The target is a Lar family restriction alleviation protein from an unclassified Butyrivibrio.

Target sequence: MNVTRIEDDRLKPCPFCGEKPWLAQSYAKYGFCSSLDELPEGAEARENRGTEEDPSILWEMKTYRVKCGTSKCFGNHSQYYYLSIDEALKYWNNRV

Starting minibinder: QSLMDMIRDLLEEIKNEPEFQEYFLMLQSWLAKLEAGAASRKEERDIEVRVYEIMTAVAEYRLQ

Backbone model:
Amino acid sequence: MNVTRIEDDRLKPCPFCGEKPWLAQSYAKYGFCSSLDELPEGAEARENRGTEEDPSILWEMKTYRVKCGTSKCFGNHSQYYYLSIDEALKYWNNRV
Amino acid sequence: QSLMDMIRDLLEEIKNEPEFQEYFLMLQSWLAKLEAGAASRKEERDIEVRVYEIMTAVAEYRLQ
């Protein structure tokens, strides 16, 4: 699977370790649909795993989440995947 | 590559990684069900989606 590191100056330091975080762009949401008309918004169609008469089209979505600069940091545990950079940033920076 | 082969490769990759112990147990359970022929077509698709999600999480961990 491909994961891309994105640097974004709007990210606040990790509240647990103080290191500069980064955005992981990946494909962490997947599914199957029976036609391109059923493709979820923002999804990218891949391979038809079914037949021409009974399609089962694999799709994936580009997803984003923030990773701490230190791999063992608590800040890297149990985060949701977001469908946009702005959502990932908002959730990360809105720490309570 | 078949779903079972993907699972076998993934199990080997994470077998010594404490952070992925829960994934390891889930993958073992899914592999056993698939090997027994006990999964419906829908179940196989659901498992395949979950396997892709785990592969992505492992790739993210390796990148840090």
């Amino acid at each position: 699977m491909n994961v891309t590191r994105i640097e974004d100056d709007r990210l606040k330091p990790c509240p647990f370790c103080g290191e500069k975080p980064w955005l992981a762009q990946s494909y962490a949401k997947y599914g199957f649909c029976s036609s391109l008309d059923e493709l979820p918004e923002g999804a990218e169609a891949r391979e038809n795993r079914g037949t021409e008469e009974d399609p089962s089209i694999l799709w994936e979505m580009k997803t984003y989440r923030v990773k701490c600069g230190t791999s063992k940091c608590f800040g890297n545990h149990s985060q949701y995947y977001y469908l946009s950079i702005d959502e990932a940033l908002k959730y990360w920076n809105n720490r309570v | 590559q078949s779903l079972m082969d993907m699972i076998r490769d993934l199990l080997e990759e994470i077998k010594n990684e404490p952070e992925f112990q829960e994934y390891f147990l889930m993958l073992q359970s899914w592999l056993a069900k698939l090997e027994a022929g006990a999964a419906s077509r829908k179940e196989e698709r659901d498992i395949e989606v979950r396997v892709y999600e785990i592969m992505t999480a492992v790739a993210e961990y390796r990148l840090q």

Every structure here, and every gain, loss or tie, is computed rather than measured.

## Mutant 1

Introduced together, Arg41→Phe, Glu48→Val, Leu63→Thr and Gln64→Ile are neutral for predicted binding. The binder gives up salt bridges to the target's Asp54 and Arg49 and a hydrogen bond to its Asn76, while Thr63 still rests on target Val3 and Trp22. New packing, by binder Glu53 on target Tyr30 for instance, may compensate. We keep the starting design as the parent sequence.

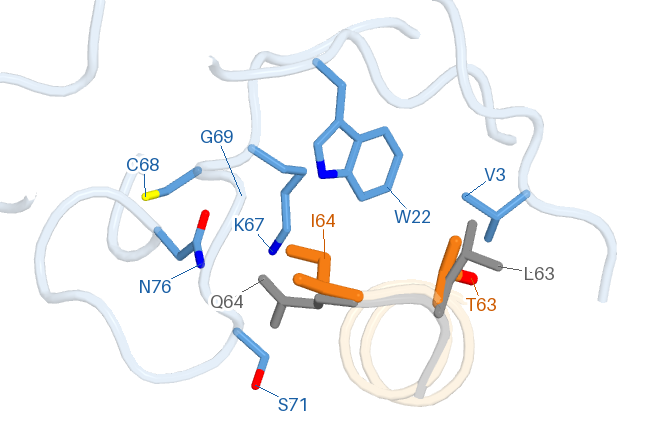
Gln64→Ile and Leu63→Thr near Val3, Trp22 and Ser71, with old side chains in gray, new ones in orange and target residues in blue. Each close-up shows one of several predicted models, with close polar atoms joined by dashes; a bond that most other predictions lack is treated as absent in the text.

## Mutant 2

According to the prediction, the Arg41→Lys variant binds no differently from the parent sequence. Arg41, in the binder's third helix, pairs with target Asp54. Lysine keeps the charge, but this mutant cannot be placed reliably, so we can't say whether the pairing survives. The parent stays.

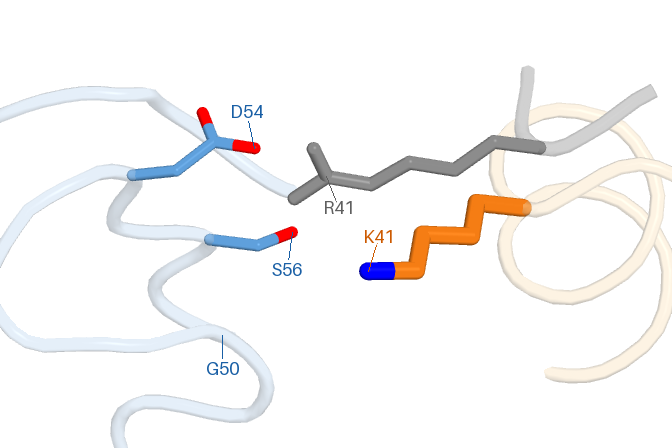
Arg41→Lys beside target Gly50, Asp54 and Ser56.

## Mutant 3

Should Glu48→Tyr be made, recognition of the target is expected to deteriorate. This third-helix glutamate lies against target Phe32 and forms a salt bridge with target Arg49. The mutant's placement is uncertain. Lost charge alone seems an incomplete explanation, since valine was tolerated in the first mutant, so bulk may matter too.

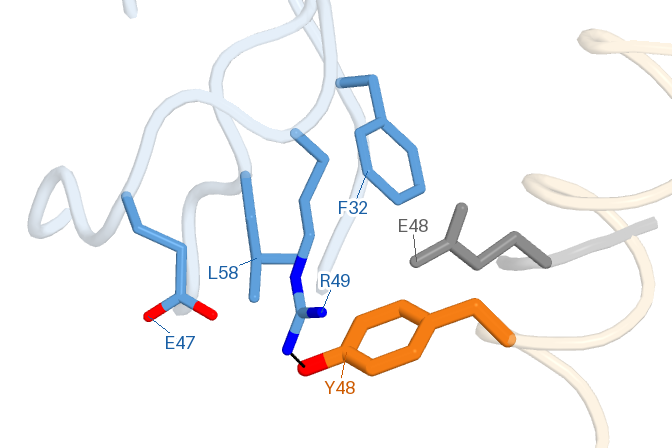
Glu48→Tyr with target Phe32 and Arg49.

## Mutant 4

Glu60→Met, compared with the parent sequence, is predicted to reduce affinity. Late in the third helix, Glu60 hydrogen-bonds to the target's Ser26 and Tyr81 and pairs with its Arg65. No dependable structure emerges, but methionine is uncharged and greasy, probably a poor partner for this polar patch.

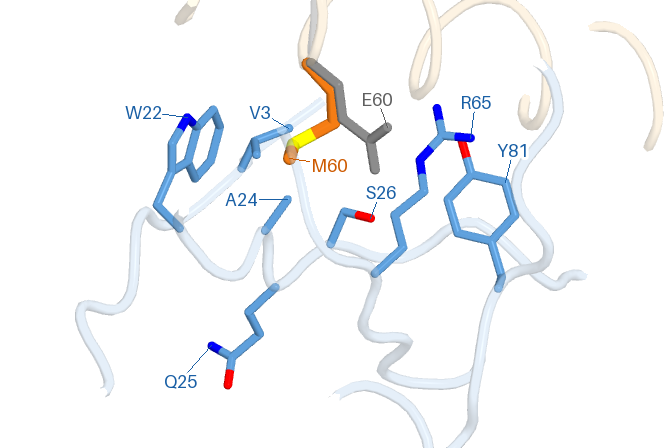
Glu60→Met, laid onto the parent's pose, near target Ser26, Arg65 and Tyr81.

## Mutant 5

It would seem that Thr56→Phe leaves computed affinity lower. The binder's threonine hydrogen-bonds to the backbone of target Tyr27 and sits against Ala28. We have no trustworthy pose, though a large ring without a hydroxyl plausibly fits badly so close to the target's main chain.

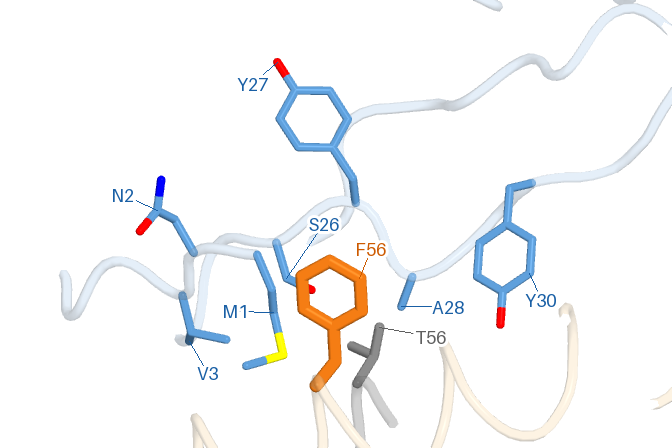
Thr56→Phe beside target Tyr27 and Ala28.

## Mutant 6

When Gln64→Tyr is applied, the modelled hold on the target strengthens. At the binder's very end, glutamine touches target Trp22 and Ser71 and hydrogen-bonds to Asn76. Tyrosine keeps these, spreads across Cys68, Gly69 and Thr70, and bonds to the Cys68 backbone. A broad ring with a polar tip seems to suit this target loop, even though binder Arg41 loses its salt bridge. This becomes the parent sequence.

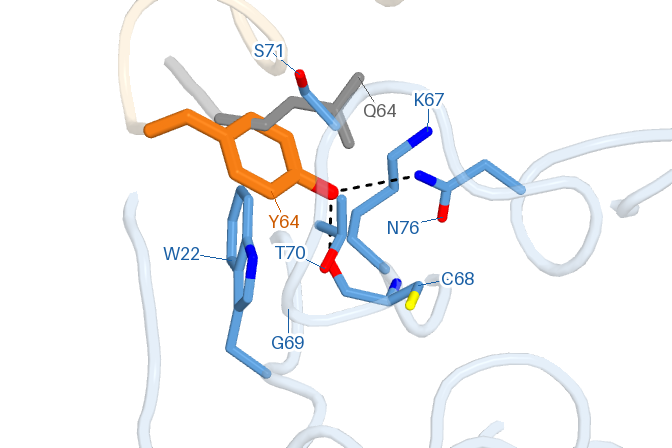
Gln64→Tyr with target Trp22, Cys68 through Ser71, and Asn76.

## Mutant 7

Introduced into this binder, Leu3→Gln is a neutral change for predicted binding. Neither side chain at this first-helix position makes lasting contact with the target, which probably explains the indifference. We leave it behind.

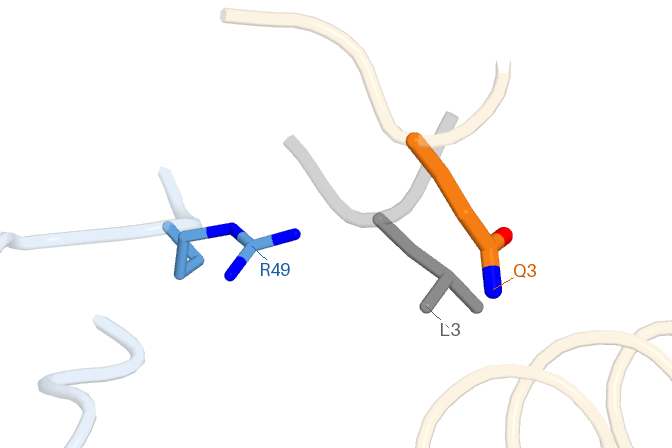
Leu3→Gln, shown with target Arg49.

## Mutant 8

According to the prediction, the Tyr52→Phe variant binds about as well as the parent sequence. Both rings, midway along the third helix, lean on the target's Met1 and Tyr30, so the hydroxyl appears dispensable. The parent is unchanged.

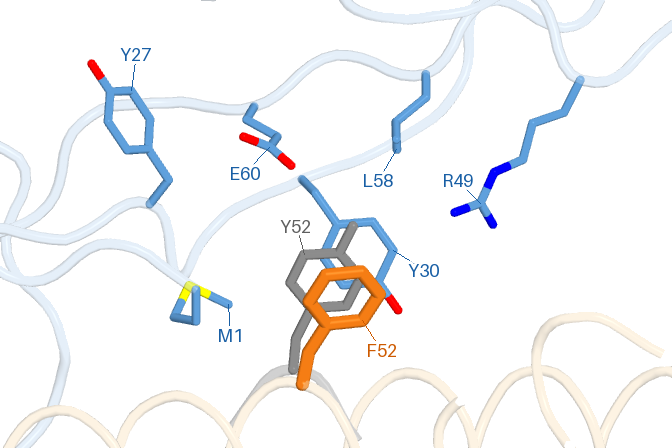
Tyr52→Phe near target Met1 and Tyr30.

## Mutant 9

Should Tyr52→Leu be made, recognition is expected to improve. Leucine stays on target Tyr30 and trades Met1 for Leu58. Nearby, binder Val49 regains target Phe32, and binder Thr56 hydrogen-bonds to target Tyr30 and the Tyr27 backbone, although some other contacts lapse. Perhaps a smaller hydrophobic side chain lets the helix settle better than either ring does. We carry Leu52 forward.

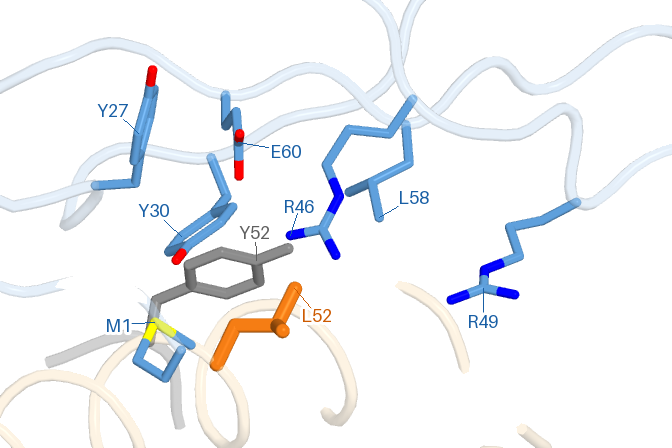
Tyr52→Leu among target Met1, Tyr30 and Leu58.

## Mutant 10

Glu19→His with Tyr64→Met is predicted to reduce affinity relative to the parent sequence. The binder's loop residue 19 only grazes target Lys72 and, as histidine, lets go. Met64 reaches the target's Lys67, Ser71 and Asn76, but without tyrosine's hydrogen bonds or its contact with Trp22. That looks the likelier cause, though the mutations aren't separated.

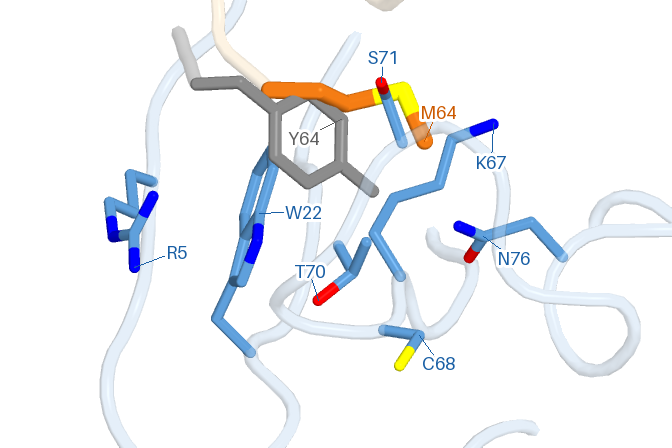
Tyr64→Met near target Trp22, Lys67, Ser71 and Asn76.

## Mutant 11

It would seem that Val49→Phe, Leu52→Tyr, Ala59→Val and Tyr64→Trp together leave computed affinity far lower. All enlarge side chains already touching the target: binder Val49 on Tyr30 and Phe32, for example, and Ala59 on Met1 and Val3. Crowding is plausible, and Tyr52 undoes an earlier gain, but without a reliable structure we can't divide the blame.

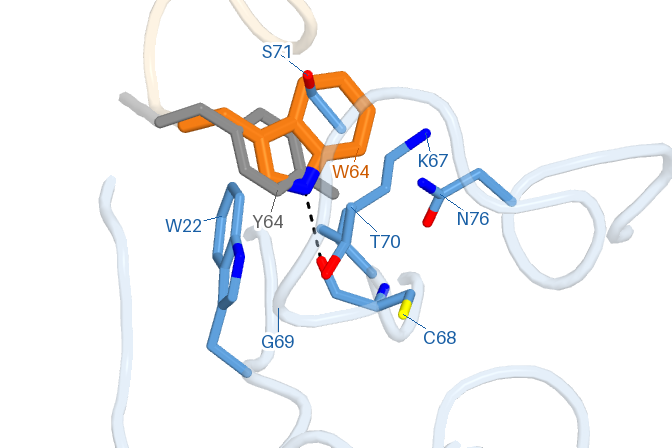
Tyr64→Trp with target Trp22 and Cys68 through Ser71.

## Mutant 12

When Glu53→Gln and Tyr64→Gln are applied, predicted binding weakens. Gln53 actually engages more than the glutamate did, packing on target Tyr30 and bonding to the Ala28 backbone. Gln64, however, holds only target Ser71. Having seen tyrosine beat glutamine here on its own, we can reasonably suspect the missing ring.

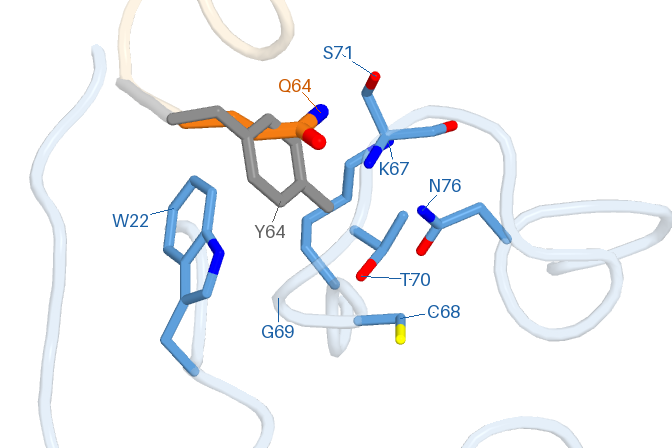
Tyr64→Gln beside target Trp22, Cys68 and Ser71.

## Mutant 13

Introduced together, Ala57→Asp and Leu63→Ala are a large improvement for predicted binding. Binder position 57, previously out of contact, now forms a salt bridge with target Arg65. In the binder's tail, Ala63 sheds leucine's packing on target Thr4 and Arg5 but keeps Val3, Trp22 and the backbone bond to Arg5. The added charge, the trimmed bulk or both could be responsible. Both enter the parent sequence.

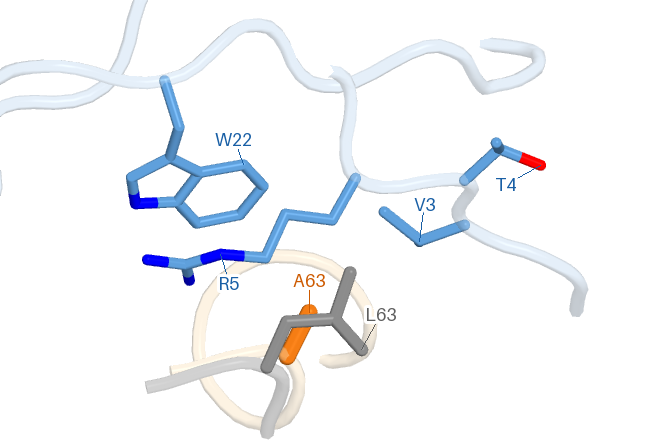
Leu63→Ala with target Val3, Thr4, Arg5 and Trp22.

## Mutant 14

According to the prediction, the variant with Gln1→His, Glu53→Asp, Met55→Tyr and Thr56→Asn binds far worse than the parent sequence. His1 remains peripheral, Tyr55 stays on target Met1, and Asp53 gains hydrogen bonding to target Tyr30. Asn56 loses threonine's bonds to target Tyr27 and Tyr30, and hydrophobic contacts elsewhere along the helix slip. Position 56 is a suspect, but it isn't isolated.

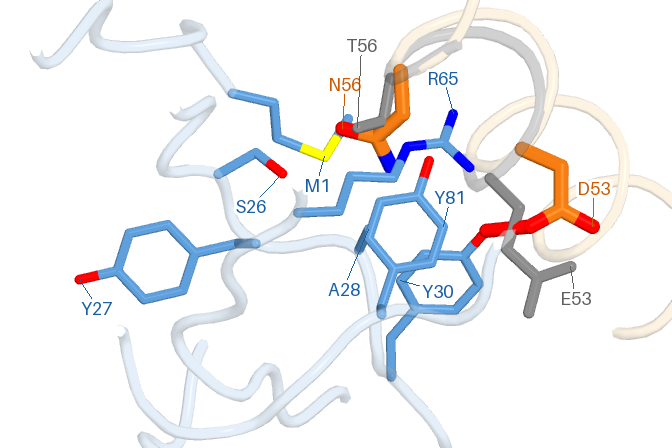
Thr56→Asn and Glu53→Asp near target Tyr27, Ala28 and Tyr30.

## Mutant 15

Should Glu60→Gln be made, recognition is expected to deteriorate sharply. Glutamine has nearly the same shape and still hydrogen-bonds to target Ser26, but the salt bridges to the target's Arg65 and Lys67 vanish, and binder Ala63 loosens too. Taken with the methionine result, this suggests that position 60 needs its negative charge.

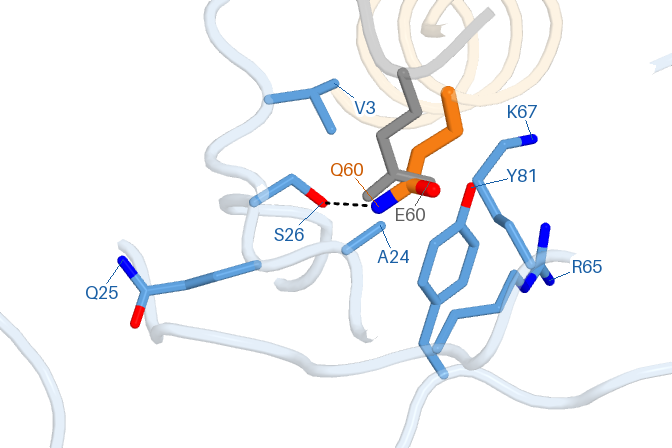
Glu60→Gln with target Ser26, Arg65 and Lys67.

## Mutant 16

The combination of Arg45→Glu, Glu48→Lys, Val49→Ser and Ala63→Gly is predicted to reduce affinity greatly. In the parent sequence, the first three all pack on target Phe32, and Ala63 meets target Val3 and Trp22. The mutant has no convincing pose. Reversing charges near target Arg49 and stripping away nonpolar surface could each contribute.

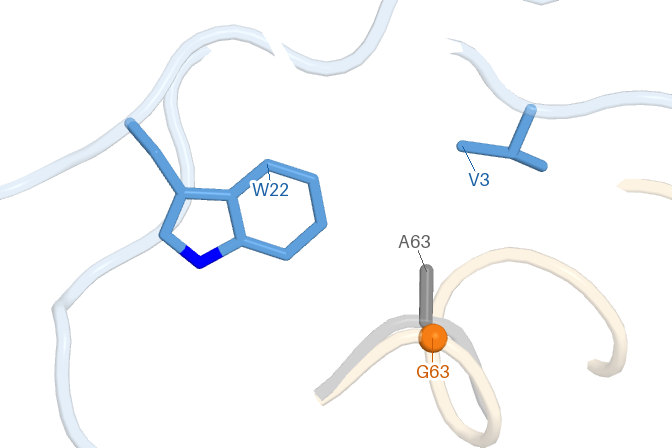
Ala63→Gly, laid onto the parent's pose, beside target Val3 and Trp22.

## Mutant 17

It would seem that Glu48→Arg leaves computed affinity much lower. The salt bridge with target Arg49 gives way to positive charges side by side. Binder Leu52 also loses target Leu58, and Thr56 loses target Tyr27, so repulsion may be unseating the helix.

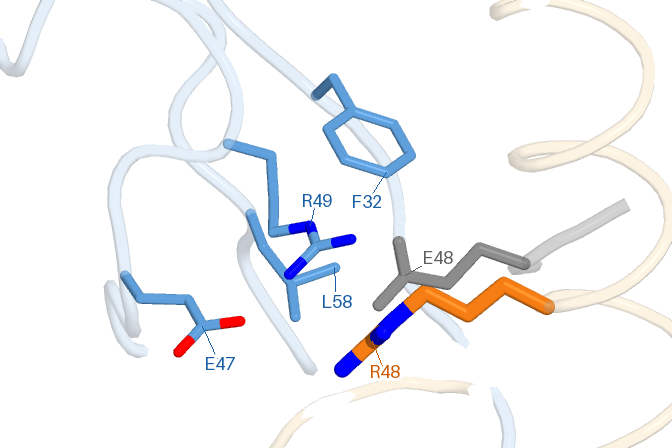
Glu48→Arg near target Phe32, Arg49 and Leu58.

## Mutant 18

When Asp57→Glu is applied, predicted binding persists about unchanged. The longer side chain merely brushes target Arg65, where aspartate made a salt bridge. So that particular bridge may not be essential, and a nearby negative charge may be enough. We keep Asp57.

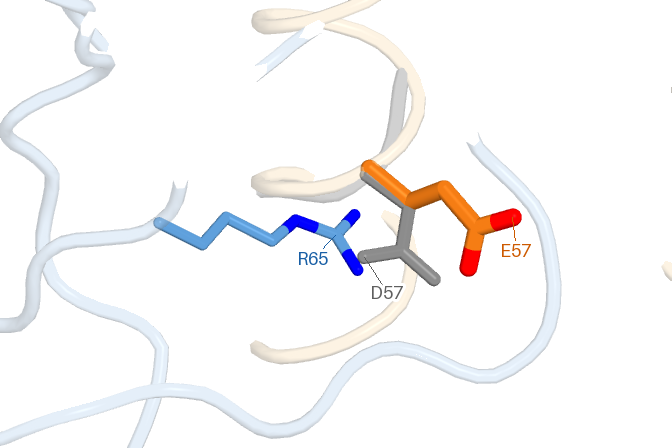
Asp57→Glu beside target Arg65.

## Mutant 19

Introduced together, Tyr23→Asn, Leu25→Ser, Val49→Ala and Glu60→Asp are an improvement for predicted binding. The first two, in the second helix, make no lasting target contact. Ala49 still touches target Tyr30 and Phe32. Asp60 keeps the bond to target Ser26 and the salt bridge to Arg65, while its link to Lys67 is now through its own backbone. Binder Arg45 and Arg50 gain hydrogen bonds to the backbone of target Arg49 and Tyr30, respectively. Shorter side chains may let the helix sit closer, though no single mutation can take the credit. We keep all four.

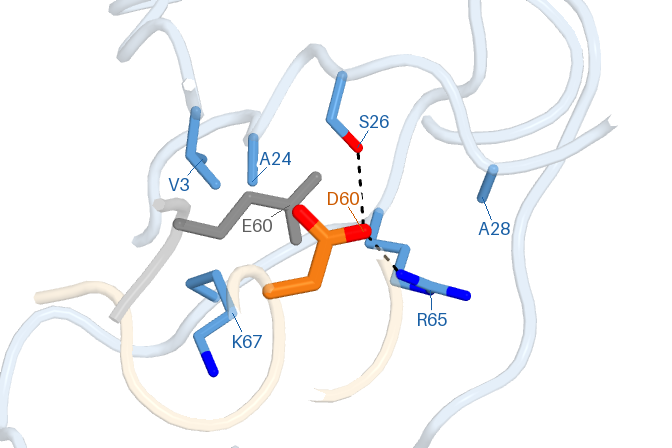
Glu60→Asp with target Ser26, Arg65 and Lys67.

## What this target wants

That last mutant is the best overall, with a confidently modelled interface and far better predicted binding than the start.

Final sequence: QSLMDMIRDLLEEIKNEPEFQENFSMLQSWLAKLEAGAASRKEERDIEARVLEIMTDVADYRAY

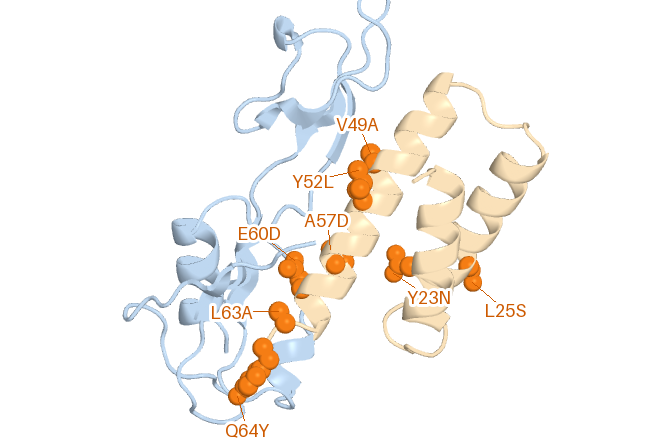
The final complex, with the target pale blue, the binder pale orange and side chains that differ from the start as orange spheres.

The predictions favor a binder that works through its third helix and tail. At one end, Arg45 and Glu48 lie on the target's Phe32 and engage its Arg49. In the middle, they favor compact side chains: alanine or valine at 49, leucine at 52 against target Met1, Tyr30 and Leu58, and threonine at 56 for the target's Tyr27 backbone.

Further along, they favor acidic residues at 57 and especially 60, facing target Arg65. Alanine at 63 suffices against target Val3 and Trp22, though its benefit was only seen alongside Asp57. Tyrosine is preferred at 64, on the target loop around Thr70 and Ser71.

The predictions argue against a positive charge at 48, a neutral residue at 60, aromatic bulk at 48, 52 or 56, and giving up the tyrosine at 64.